The antibody Fv in this series covered a largely acidic surface of the divalent-cation tolerance protein CutA from Moorena. The site ran from the start of a helix across neighbouring strands to loops that displayed proline and tyrosine rings among the carboxylates.

CutA sequence: MNIVLILVTCPDNAVAHDLSNQLLQRREAACVNIIPGISSVYWWEGEVESDSEVLLVIKTTTELISKAEQTVTNYHPYDTPEFVVLSTQHVNEQYAAWLINNVAIA

Starting Fv: VH: QVQLVQSGAEVKKPGASVKVSCKAFGYTSRRYGMHWVRQAPGQGLEWVGWIYIGSGKTNYAQKFQGRVTMTRDTSISTAYMELSRLRSDDTAVYYCAREEDEDGALGIWGQGTMVTVSS VL: DIQMTQSPSSVSASVGDRVTIACRASESIIEYLNWYQQRPGKAPQLLIYAADNLESGVPSRFSGSGSGTDFTLTINSLQPEDFATYYCQQGISTTLTFGGGTKLEIK

Co-folded model of the target and the binder:
Amino acid sequence: MNIVLILVTCPDNAVAHDLSNQLLQRREAACVNIIPGISSVYWWEGEVESDSEVLLVIKTTTELISKAEQTVTNYHPYDTPEFVVLSTQHVNEQYAAWLINNVAIA
Amino acid sequence: QVQLVQSGAEVKKPGASVKVSCKAFGYTSRRYGMHWVRQAPGQGLEWVGWIYIGSGKTNYAQKFQGRVTMTRDTSISTAYMELSRLRSDDTAVYYCAREEDEDGALGIWGQGTMVTVSS
Amino acid sequence: DIQMTQSPSSVSASVGDRVTIACRASESIIEYLNWYQQRPGKAPQLLIYAADNLESGVPSRFSGSGSGTDFTLTINSLQPEDFATYYCQQGISTTLTFGGGTKLEIK
């Protein structure tokens, strides 16, 4: 299985859209779902903090993970941006073919 | 309620530098962008750049690349904008402004700092 | 950079009038358009975010509409305190840009 989903959180919609455009223009992803209005609750320097954030679901191939991570790290405002890769158990053949055809050859 | 208080007016000669401060009062997370926006007398708003408070990463408008430096000191909740090699057309009110939430709108503004560049 | 064009650059109106201000983006900004009011000698204040959402405390006589490239700010039944300059700003990019402003003057 060579298709993955990558979860990245962003501080706002502008960062989310800029990152998505960079990933698409570089052919490091075929599609990015942008999910605004998430609530993030987390530990930060010994305190529990809460923020509104935006979630990206990045759809790409295993071969492009490293390039996508470089792009996210380069353009993301956080010191340590969330970048979590999920393997896929199954993707329907037609969608998988479309996805592979819309990303760069690693 | 977050308030942004800026340093006082400055008068500078061409070729000098100016450093404007913006102190945040009230509760504040470090995970936000502080923007700097200027307004020349009788003119519109011009974005100068922003600094992400948590990481210190910056993004400057192309016009100001090489002349502007944005920094912050999180221990005193203060952001700074320094503009070098001042010219008379840098005369403006300089505002700091903060994003309120994930919408990216500038909901909280400082009172502005007048910077006058004259010989 | 995304260019933001406001029109008109100024408008004269009377208390009680309805005024519409236009803002056009050089490319689609979806609905990520913000409106600010600036009274003379004051910092700008956010009025409307994401095209049509009123900021807390903004009177209901203000409304926004539009998507894509074309947006409007409407003020119904102008009040004396509404005579100010209004700016639009795109929020889809981390490189922010503002419209040139629209000065609303008392007739």
């Amino acid at each position: 299985m060579n298709i993955v989903l990558i979860l990245v959180t962003c501080p706002d919609n502008a960062v989310a859209h800029d990152l998505s455009n960079q990933l698409l223009q570089r052919r490091e992803a075929a599609c990015v779902n942008i999910i605004p209005g998430i609530s993030s609750v987390y530990w930060w320097e010994g305190e529990v903090e809460s923020d509104s954030e935006v979630l990206l679901v990045i759809k790409t191939t295993t071969e492009l993970i490293s390039k996508a991570e470089q792009t996210v790290t380069n353009y993301h405002p956080y010191d340590t941006p969330e970048f979590v890769v999920l393997s896929t158990q199954h993707v329907n053949e037609q969608y998988a073919a479309w996805l592979i055809n819309n990303v760069a050859i690693a | 309620q977050v308030q942004l208080v800026q340093s006082g007016a400055e008068v500078k000669k061409p070729g000098a530098s100016v450093k404007v401060s913006c102190k945040a009062f009230g509760y504040t997370s470090r995970r936000y962008g502080m923007h700097w926006v200027r307004q020349a007398p009788g003119q519109g708003l011009e974005w100068v750049g922003w600094i992400y408070i948590g990481s210190g990463k910056t993004n400057y408008a192309q016009k100001f690349q090489g002349r502007v430096t944005m920094t912050r000191d999180t221990s005193i909740s203060t952001a700074y904008m320094e503009l070098s090699r001042l010219r008379s057309d840098d005369t403006a009110v300089y505002y700091c402004a903060r994003e309120e939430d994930e919408d990216g709108a500038l909901g909280i503004w400082g009172q502005g700092t007048m910077v006058t560049v004259s010989s | 950079d995304i260019q933001m064009t406001q029109s008109p650059s100024s408008v004269s109106a009377s208390v009680g009038d309805r005024v519409t201000i236009a803002c056009r983006a050089s490319e689609s900004i979806i609905e990520y358009l913000n409106w600010y009011q600036q009274r003379p000698g004051k910092a700008p204040q956010l009025l409307i975010y994401a095209a049509d959402n009123l900021e807390s405390g903004v009177p209901s006589r203000f409304s926004g509409s539009g998507s894509g490239t074309d947006f409007t700010l409407t003020i119904n039944s102008l009040q004396p305190e509404d005579f100010a300059t209004y700016y639009c700003q795109q929020g889809i990019s981390t490189t922010l840009t503002f419209g040139g402003g629209t000065k609303l003057e008392i007739k």

All structures and binding effects here were computed, and would need testing by experiment. Antibody residues are marked VH or VL and numbered sequentially along each chain; unmarked residues belong to CutA. Each variant was compared with the parent sequence, the best design up to that point, and its mutations were carried forward only where stated.

## Variant 1: VH 52 and 103

Together, VH p.Tyr52His and VH p.Asp103Asn left predicted affinity about unchanged. In CDR-H2, the histidine still lay against Pro77 and Tyr78, trading the tyrosine's contact with Pro11 for a hydrogen bond to the Pro77 backbone. VH 103 only grazed Asn13 in either form.

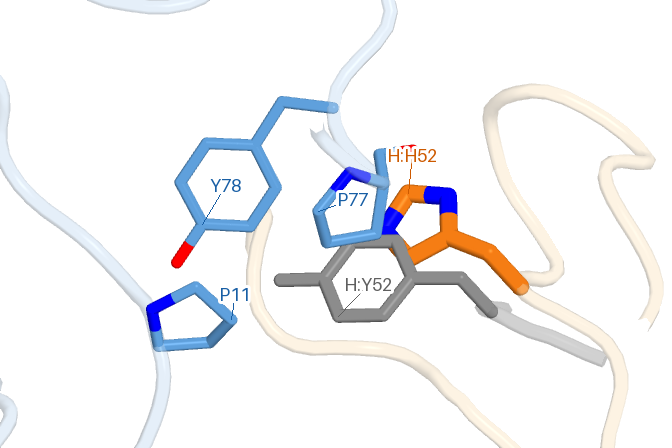
VH p.Tyr52His beside Pro11, Pro77 and Tyr78, with the old side chain gray, the new one orange and target residues blue. Only one of the repeated predictions is pictured each time, with dashes for its possible hydrogen bonds; only those that persist from model to model count as bonds in the text.

## Variant 2: VH 30

VH p.Arg30Thr was predicted to impair binding severely. This CDR-H1 arginine had formed a salt bridge with Glu45, which a short, neutral threonine could not replace. That loss was a plausible cause, although the variant could not be placed reliably on CutA.

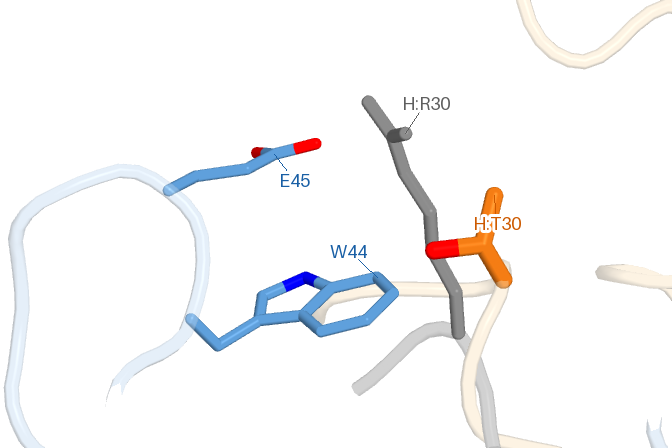
VH p.Arg30Thr with Trp44 and Glu45.

## Variant 3: VH 54 and 57

Combining VH p.Gly54Leu with VH p.Lys57Ile in CDR-H2 was predicted to destabilize the complex greatly. The lysine had rested on Pro77 and hydrogen-bonded to the backbone of Thr73 and His76, while the glycine had skimmed Asp79. No dependable structure emerged, so either the missing amino group or the added leucine bulk could have been responsible.

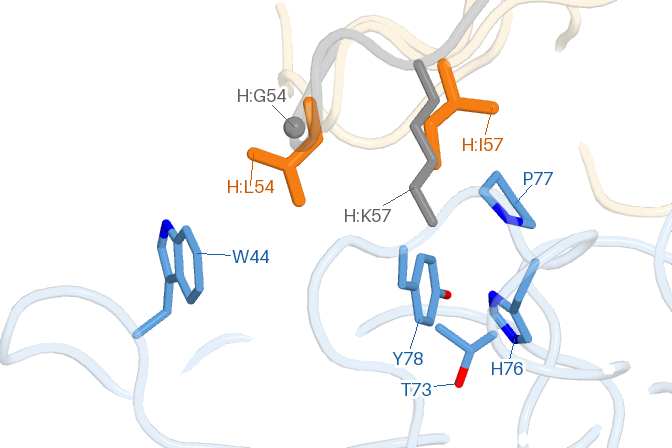
VH p.Lys57Ile and VH p.Gly54Leu with Trp44, Thr73, His76, Pro77 and Tyr78.

## Variant 4: VH 52 and 102

With VH p.Tyr52Val and VH p.Glu102Tyr, predicted affinity decreased sharply. Valine removed the ring that had met Pro11, Pro77 and Tyr78. In CDR-H3, tyrosine put a bulky ring where glutamate had fitted against Ser52, Glu53 and Val54, its backbone bonded to Asn13. The new binding geometry was uncertain, and the two effects could not be separated.

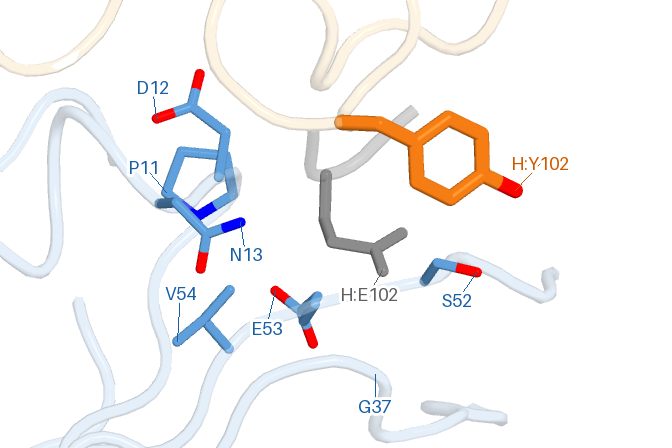
VH p.Glu102Tyr superimposed on the parent's pose, with Asp12, Asn13, Ser52, Glu53 and Val54.

## Variant 5: VH 52 and VL 95

VH p.Tyr52Phe with VL p.Thr95Leu was predicted to improve binding, and both entered the parent sequence. Phenylalanine kept the ring contacts with Pro11, Pro77 and Tyr78, suggesting that the hydroxyl was dispensable. VL 95, in CDR-L3, had no lasting contact with CutA before or after, so the contacts did not explain the gain.

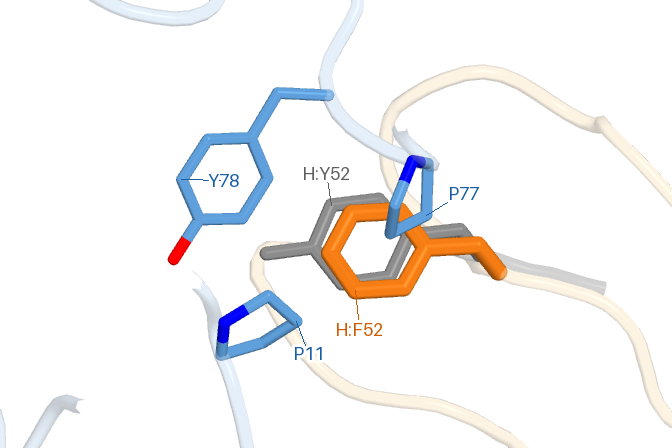
VH p.Tyr52Phe with Pro11, Pro77 and Tyr78.

## Variant 6: VL 93

VL p.Ser93Asn made no appreciable difference to predicted binding. Both small polar side chains merely brushed Ala14 and Asp18 on the target helix, so the exchange probably had little to act on.

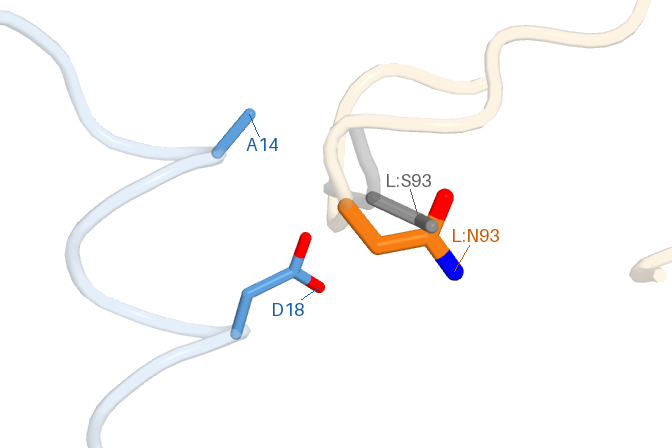
VL p.Ser93Asn near Ala14 and Asp18.

## Variant 7: VL 91

VL p.Gly91Phe was predicted to destabilize the complex. The CDR-L3 glycine had made glancing contact with Ala14, and the much larger phenylalanine added only a similar touch on Asn13. The ring may have strained the loop, but the contacts showed no clear cause.

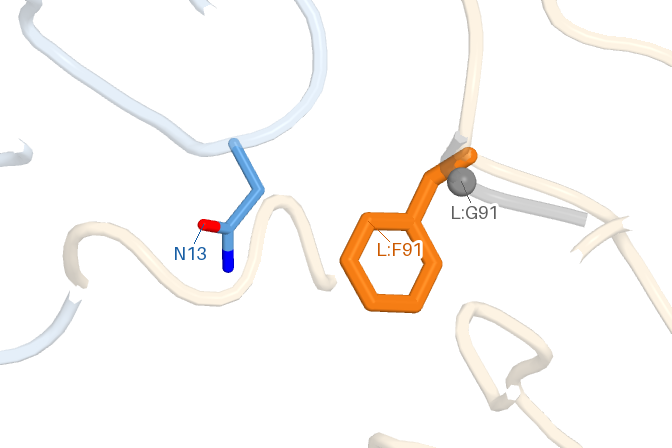
VL p.Gly91Phe near Asn13.

## Variant 8: VH 33

VH p.Gly33Phe increased predicted affinity and was carried forward. The CDR-H1 glycine had made no persistent contact, whereas phenylalanine reached Val15 and Pro77. The ring probably filled an empty space between these nonpolar side chains, burying hydrophobic surface. As a single mutation, it could take the credit alone.

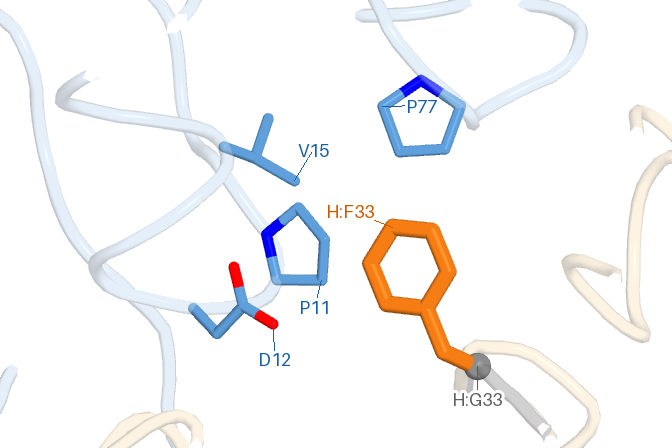
VH p.Gly33Phe with Pro11, Asp12, Val15 and Pro77.

## Variant 9: VH 31 and 102

The pair VH p.Arg31Tyr and VH p.Glu102Tyr was predicted to impair binding. In CDR-H1, VH Arg31 had formed salt bridges with Asp51 and Glu53 while lying against and hydrogen-bonding to Tyr42 and Tyr78. Its replacement retained only the packing with Tyr78. VH Tyr102 lost steady contact altogether, including the backbone bonds to Asn13. Either loss could have accounted for the result.

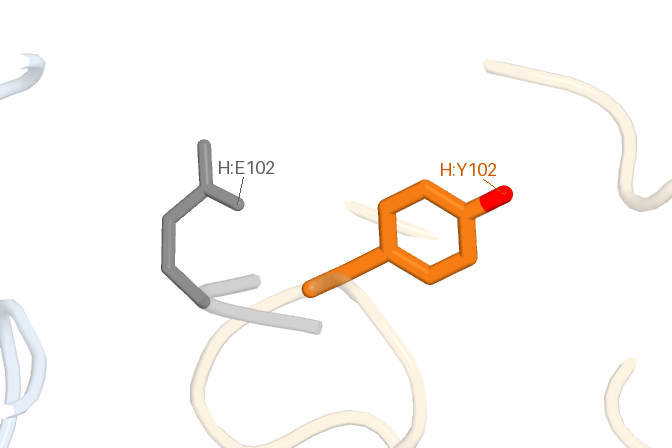
VH p.Glu102Tyr, with the parent binder superimposed on the new pose.

## Variant 10: VH 52

The reversion VH p.Phe52Tyr left the predicted stability of the complex much the same, and phenylalanine stayed. Tyrosine held Pro77 and Tyr78, while VH Phe33 took over the contact with Pro11. The hydroxyl seemed to matter little here, which cautioned against crediting variant 5 to VH Phe52 alone.

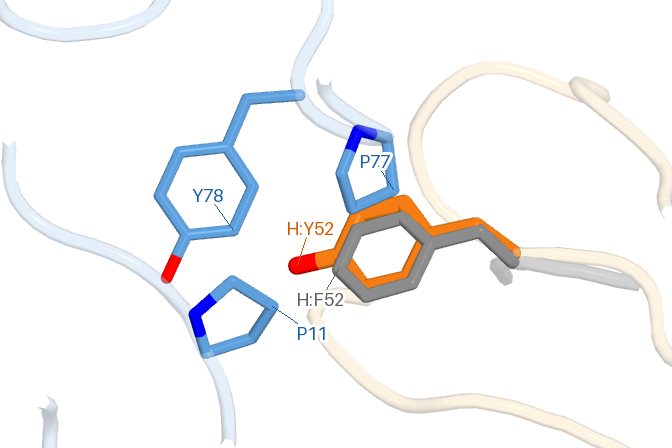
VH p.Phe52Tyr with Pro11, Pro77 and Tyr78.

## Variant 11: VH 54 and 102

VH p.Gly54Asp and VH p.Glu102Ser were together predicted to stabilize the complex, and this variant became the parent sequence. The aspartate gained packing against Trp44, despite sitting near the like-charged Asp79. Serine gave up the glutamate's contacts with Gly37, Glu53 and Val54, but kept the backbone bonds to Asn13, settled against Asp12 and hydrogen-bonded to Ser52. Removing a carboxylate from these acidic surroundings may have helped, although neither mutation was tested alone.

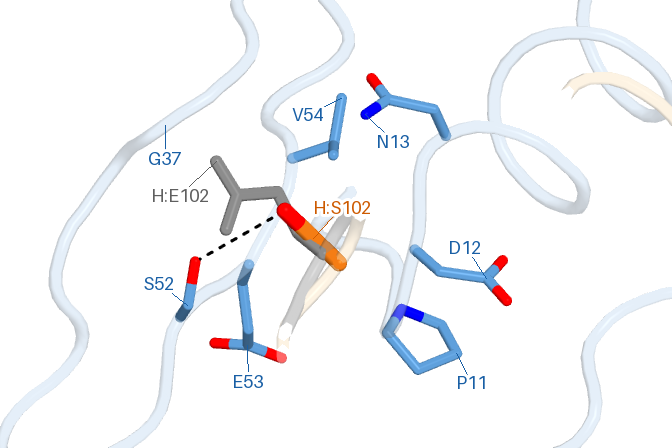
VH p.Glu102Ser with Asp12, Asn13, Gly37, Ser52, Glu53 and Val54.

## Variant 12: VH 31

After VH p.Arg31Gly, predicted affinity decreased. Glycine kept none of the arginine's contacts with Asp51, Glu53, Tyr42, Trp44 or Tyr78, and the neighbouring salt bridge between VH Arg30 and Glu45 also disappeared. This acidic, aromatic patch appeared to favor a long cationic side chain.

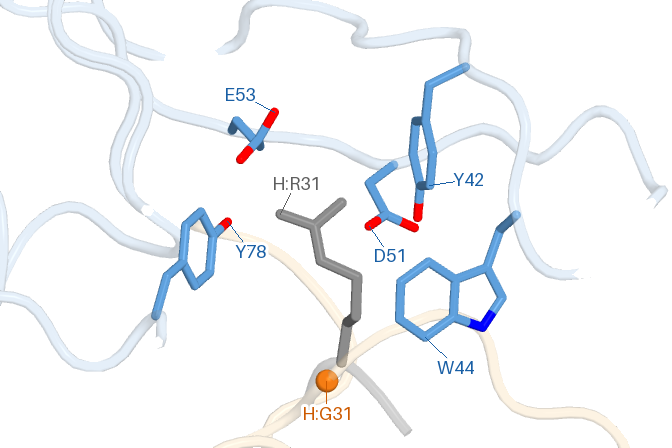
VH p.Arg31Gly with Tyr42, Trp44, Asp51, Glu53 and Tyr78.

## Variant 13: VH 55

VH p.Ser55Glu was predicted to impair binding greatly. The CDR-H2 serine had sat against Asp79 and hydrogen-bonded to the Pro77 backbone. Glutamate bonded to the Asp79 backbone instead and reached Tyr78, but brought its charge close to the Asp79 carboxylate. With VH Asp54 next door, repulsion probably outweighed the new contacts.

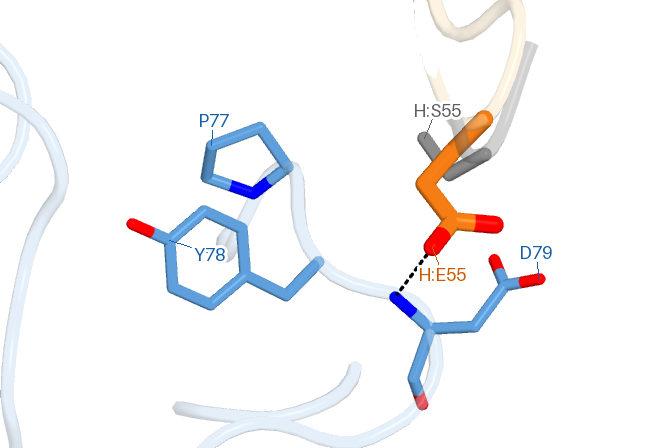
VH p.Ser55Glu with Pro77, Tyr78 and Asp79.

## Variant 14: VH 31 and 52

Introducing VH p.Arg31Lys and VH p.Phe52Tyr lowered predicted affinity. Lysine still lay against Tyr42 and Trp44, but lacked the arginine's salt bridges and hydrogen bonds. VH 52 kept its contacts, and that reversion had been neutral earlier, so lysine was the likelier cause. Positive charge alone apparently could not replace the broad, hydrogen-bonding guanidinium group.

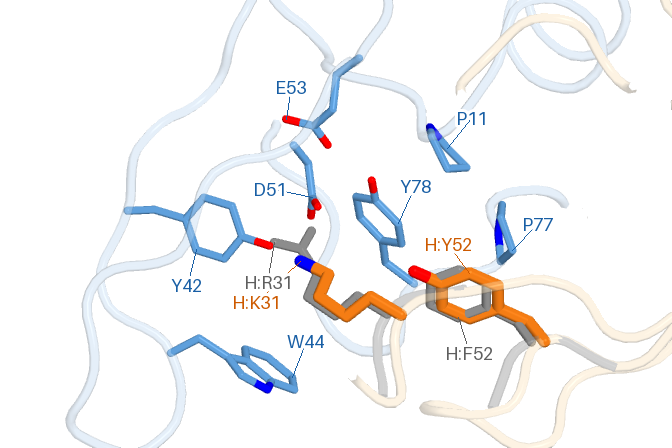
VH p.Arg31Lys and VH p.Phe52Tyr with Tyr42, Trp44, Asp51, Glu53, Pro77 and Tyr78.

## Variant 15: VL 30 and 92

VL p.Ile30Leu plus VL p.Ile92Leu was predicted to destabilize the complex. As before, VL 30 in CDR-L1 scarcely reached His17, while VL 92 in CDR-L3 rested against it. Side-chain branching may have altered the fit, but the unchanged contacts offered no explanation.

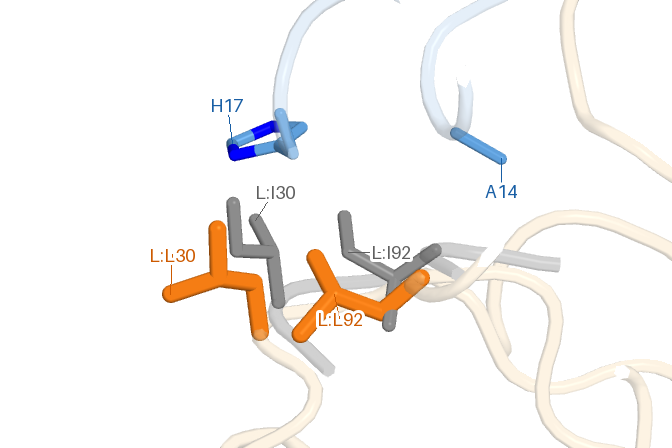
VL p.Ile92Leu and VL p.Ile30Leu with Ala14 and His17.

## Variant 16: VH 27 and 33

VH p.Tyr27His with VH p.Phe33Asp brought a large decrease in predicted affinity. The CDR-H1 histidine preserved the tyrosine's hydrogen bond to Glu49. Aspartate, however, lost the ring's packing against Pro11 and Pro77 and placed a negative charge near Asp12. It was the more plausible cause, though it was not tested separately.

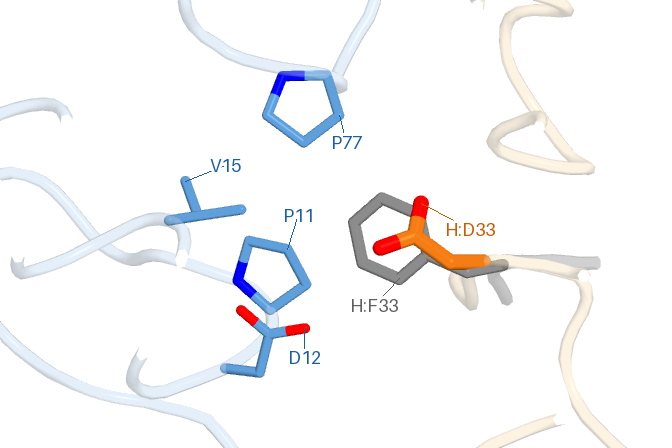
VH p.Phe33Asp with Pro11, Asp12, Val15 and Pro77.

## Variant 17: VL 93

VL p.Ser93Tyr was predicted to impair binding. Tyrosine pressed against His17 and Asp18, where serine had hardly met the helix. Elsewhere, VH Arg31 lost contact with Trp44 and VH Ser102 lost its hydrogen bond to Ser52, so accommodating the ring may have shifted the Fv at the expense of VH.

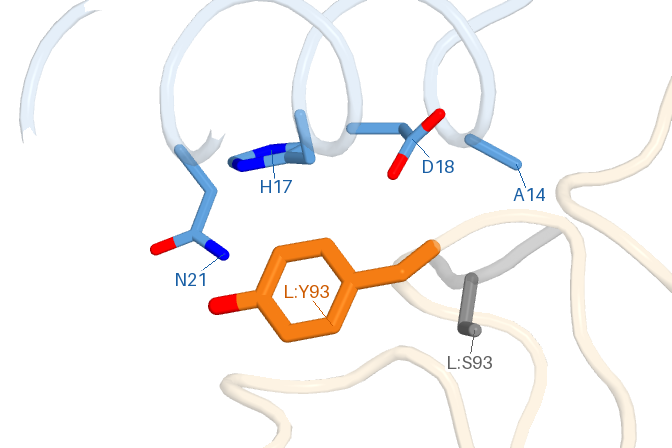
VL p.Ser93Tyr with Ala14, His17, Asp18 and Asn21.

## Variant 18: VH 31

With VH p.Arg31Trp, the complex was predicted to be less stable. Tryptophan kept contact with Trp44 and Tyr78, but lost the salt bridges to Asp51 and Glu53 and the hydrogen bonds to Tyr42 and Tyr78. Aromatic packing seemed unable to compensate for that polar network.

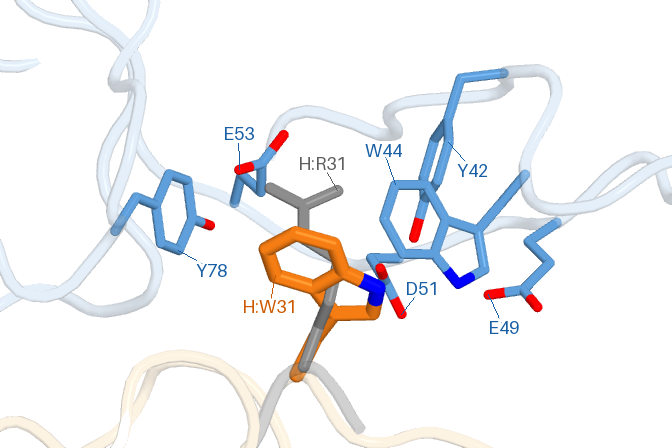
VH p.Arg31Trp with Tyr42, Trp44, Glu49, Asp51, Glu53 and Tyr78.

## The final design

The best design was variant 11, carrying VH p.Gly33Phe, VH p.Tyr52Phe, VH p.Gly54Asp, VH p.Glu102Ser and VL p.Thr95Leu. It was predicted to bind far better than the starting Fv, and its interface was modelled with confidence.

Final Fv: VH: QVQLVQSGAEVKKPGASVKVSCKAFGYTSRRYFMHWVRQAPGQGLEWVGWIFIDSGKTNYAQKFQGRVTMTRDTSISTAYMELSRLRSDDTAVYYCAREEDSDGALGIWGQGTMVTVSS VL: DIQMTQSPSSVSASVGDRVTIACRASESIIEYLNWYQQRPGKAPQLLIYAADNLESGVPSRFSGSGSGTDFTLTINSLQPEDFATYYCQQGISTLLTFGGGTKLEIK

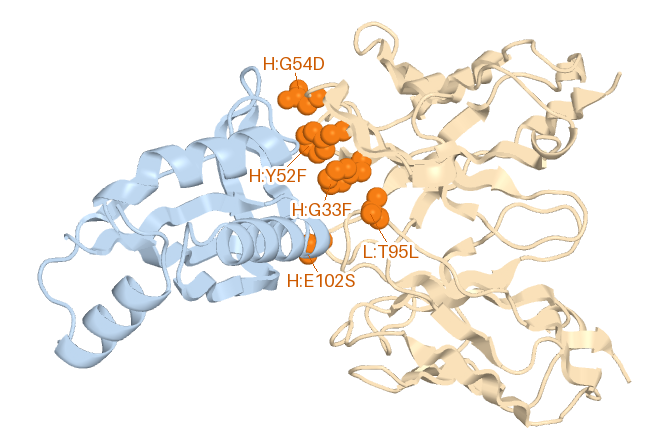
The whole final complex, with CutA pale blue, the Fv pale orange and side chains that differ from the start as orange spheres.

## What the predictions favored

VH carried most of the interface. The predictions favored arginine at VH 30, facing Glu45, and at VH 31, where no replacement tried could engage both the acids and the aromatic rings. Around Pro77 they favored phenylalanine at VH 33 and an aromatic ring at VH 52, whose exact identity mattered less, with VH Ser55 and VH Lys57 hydrogen-bonding to the target backbone. A small polar serine at VH 102, its backbone bonded to Asn13, did well in combination with VH Asp54 against Trp44.

On the helix, the preferred design kept VL Tyr32 at Asn13, VL Ile92 at His17 and VL Thr94 at Asp18, with small residues at VL 91 and 93. The predictions argued against bulky rings at those two positions and, from paired mutations only, at VH 102. They also disfavored carboxylates at VH 55 and probably VH 33, facing Asp79 and Asp12, even though one was tolerated at VH 54.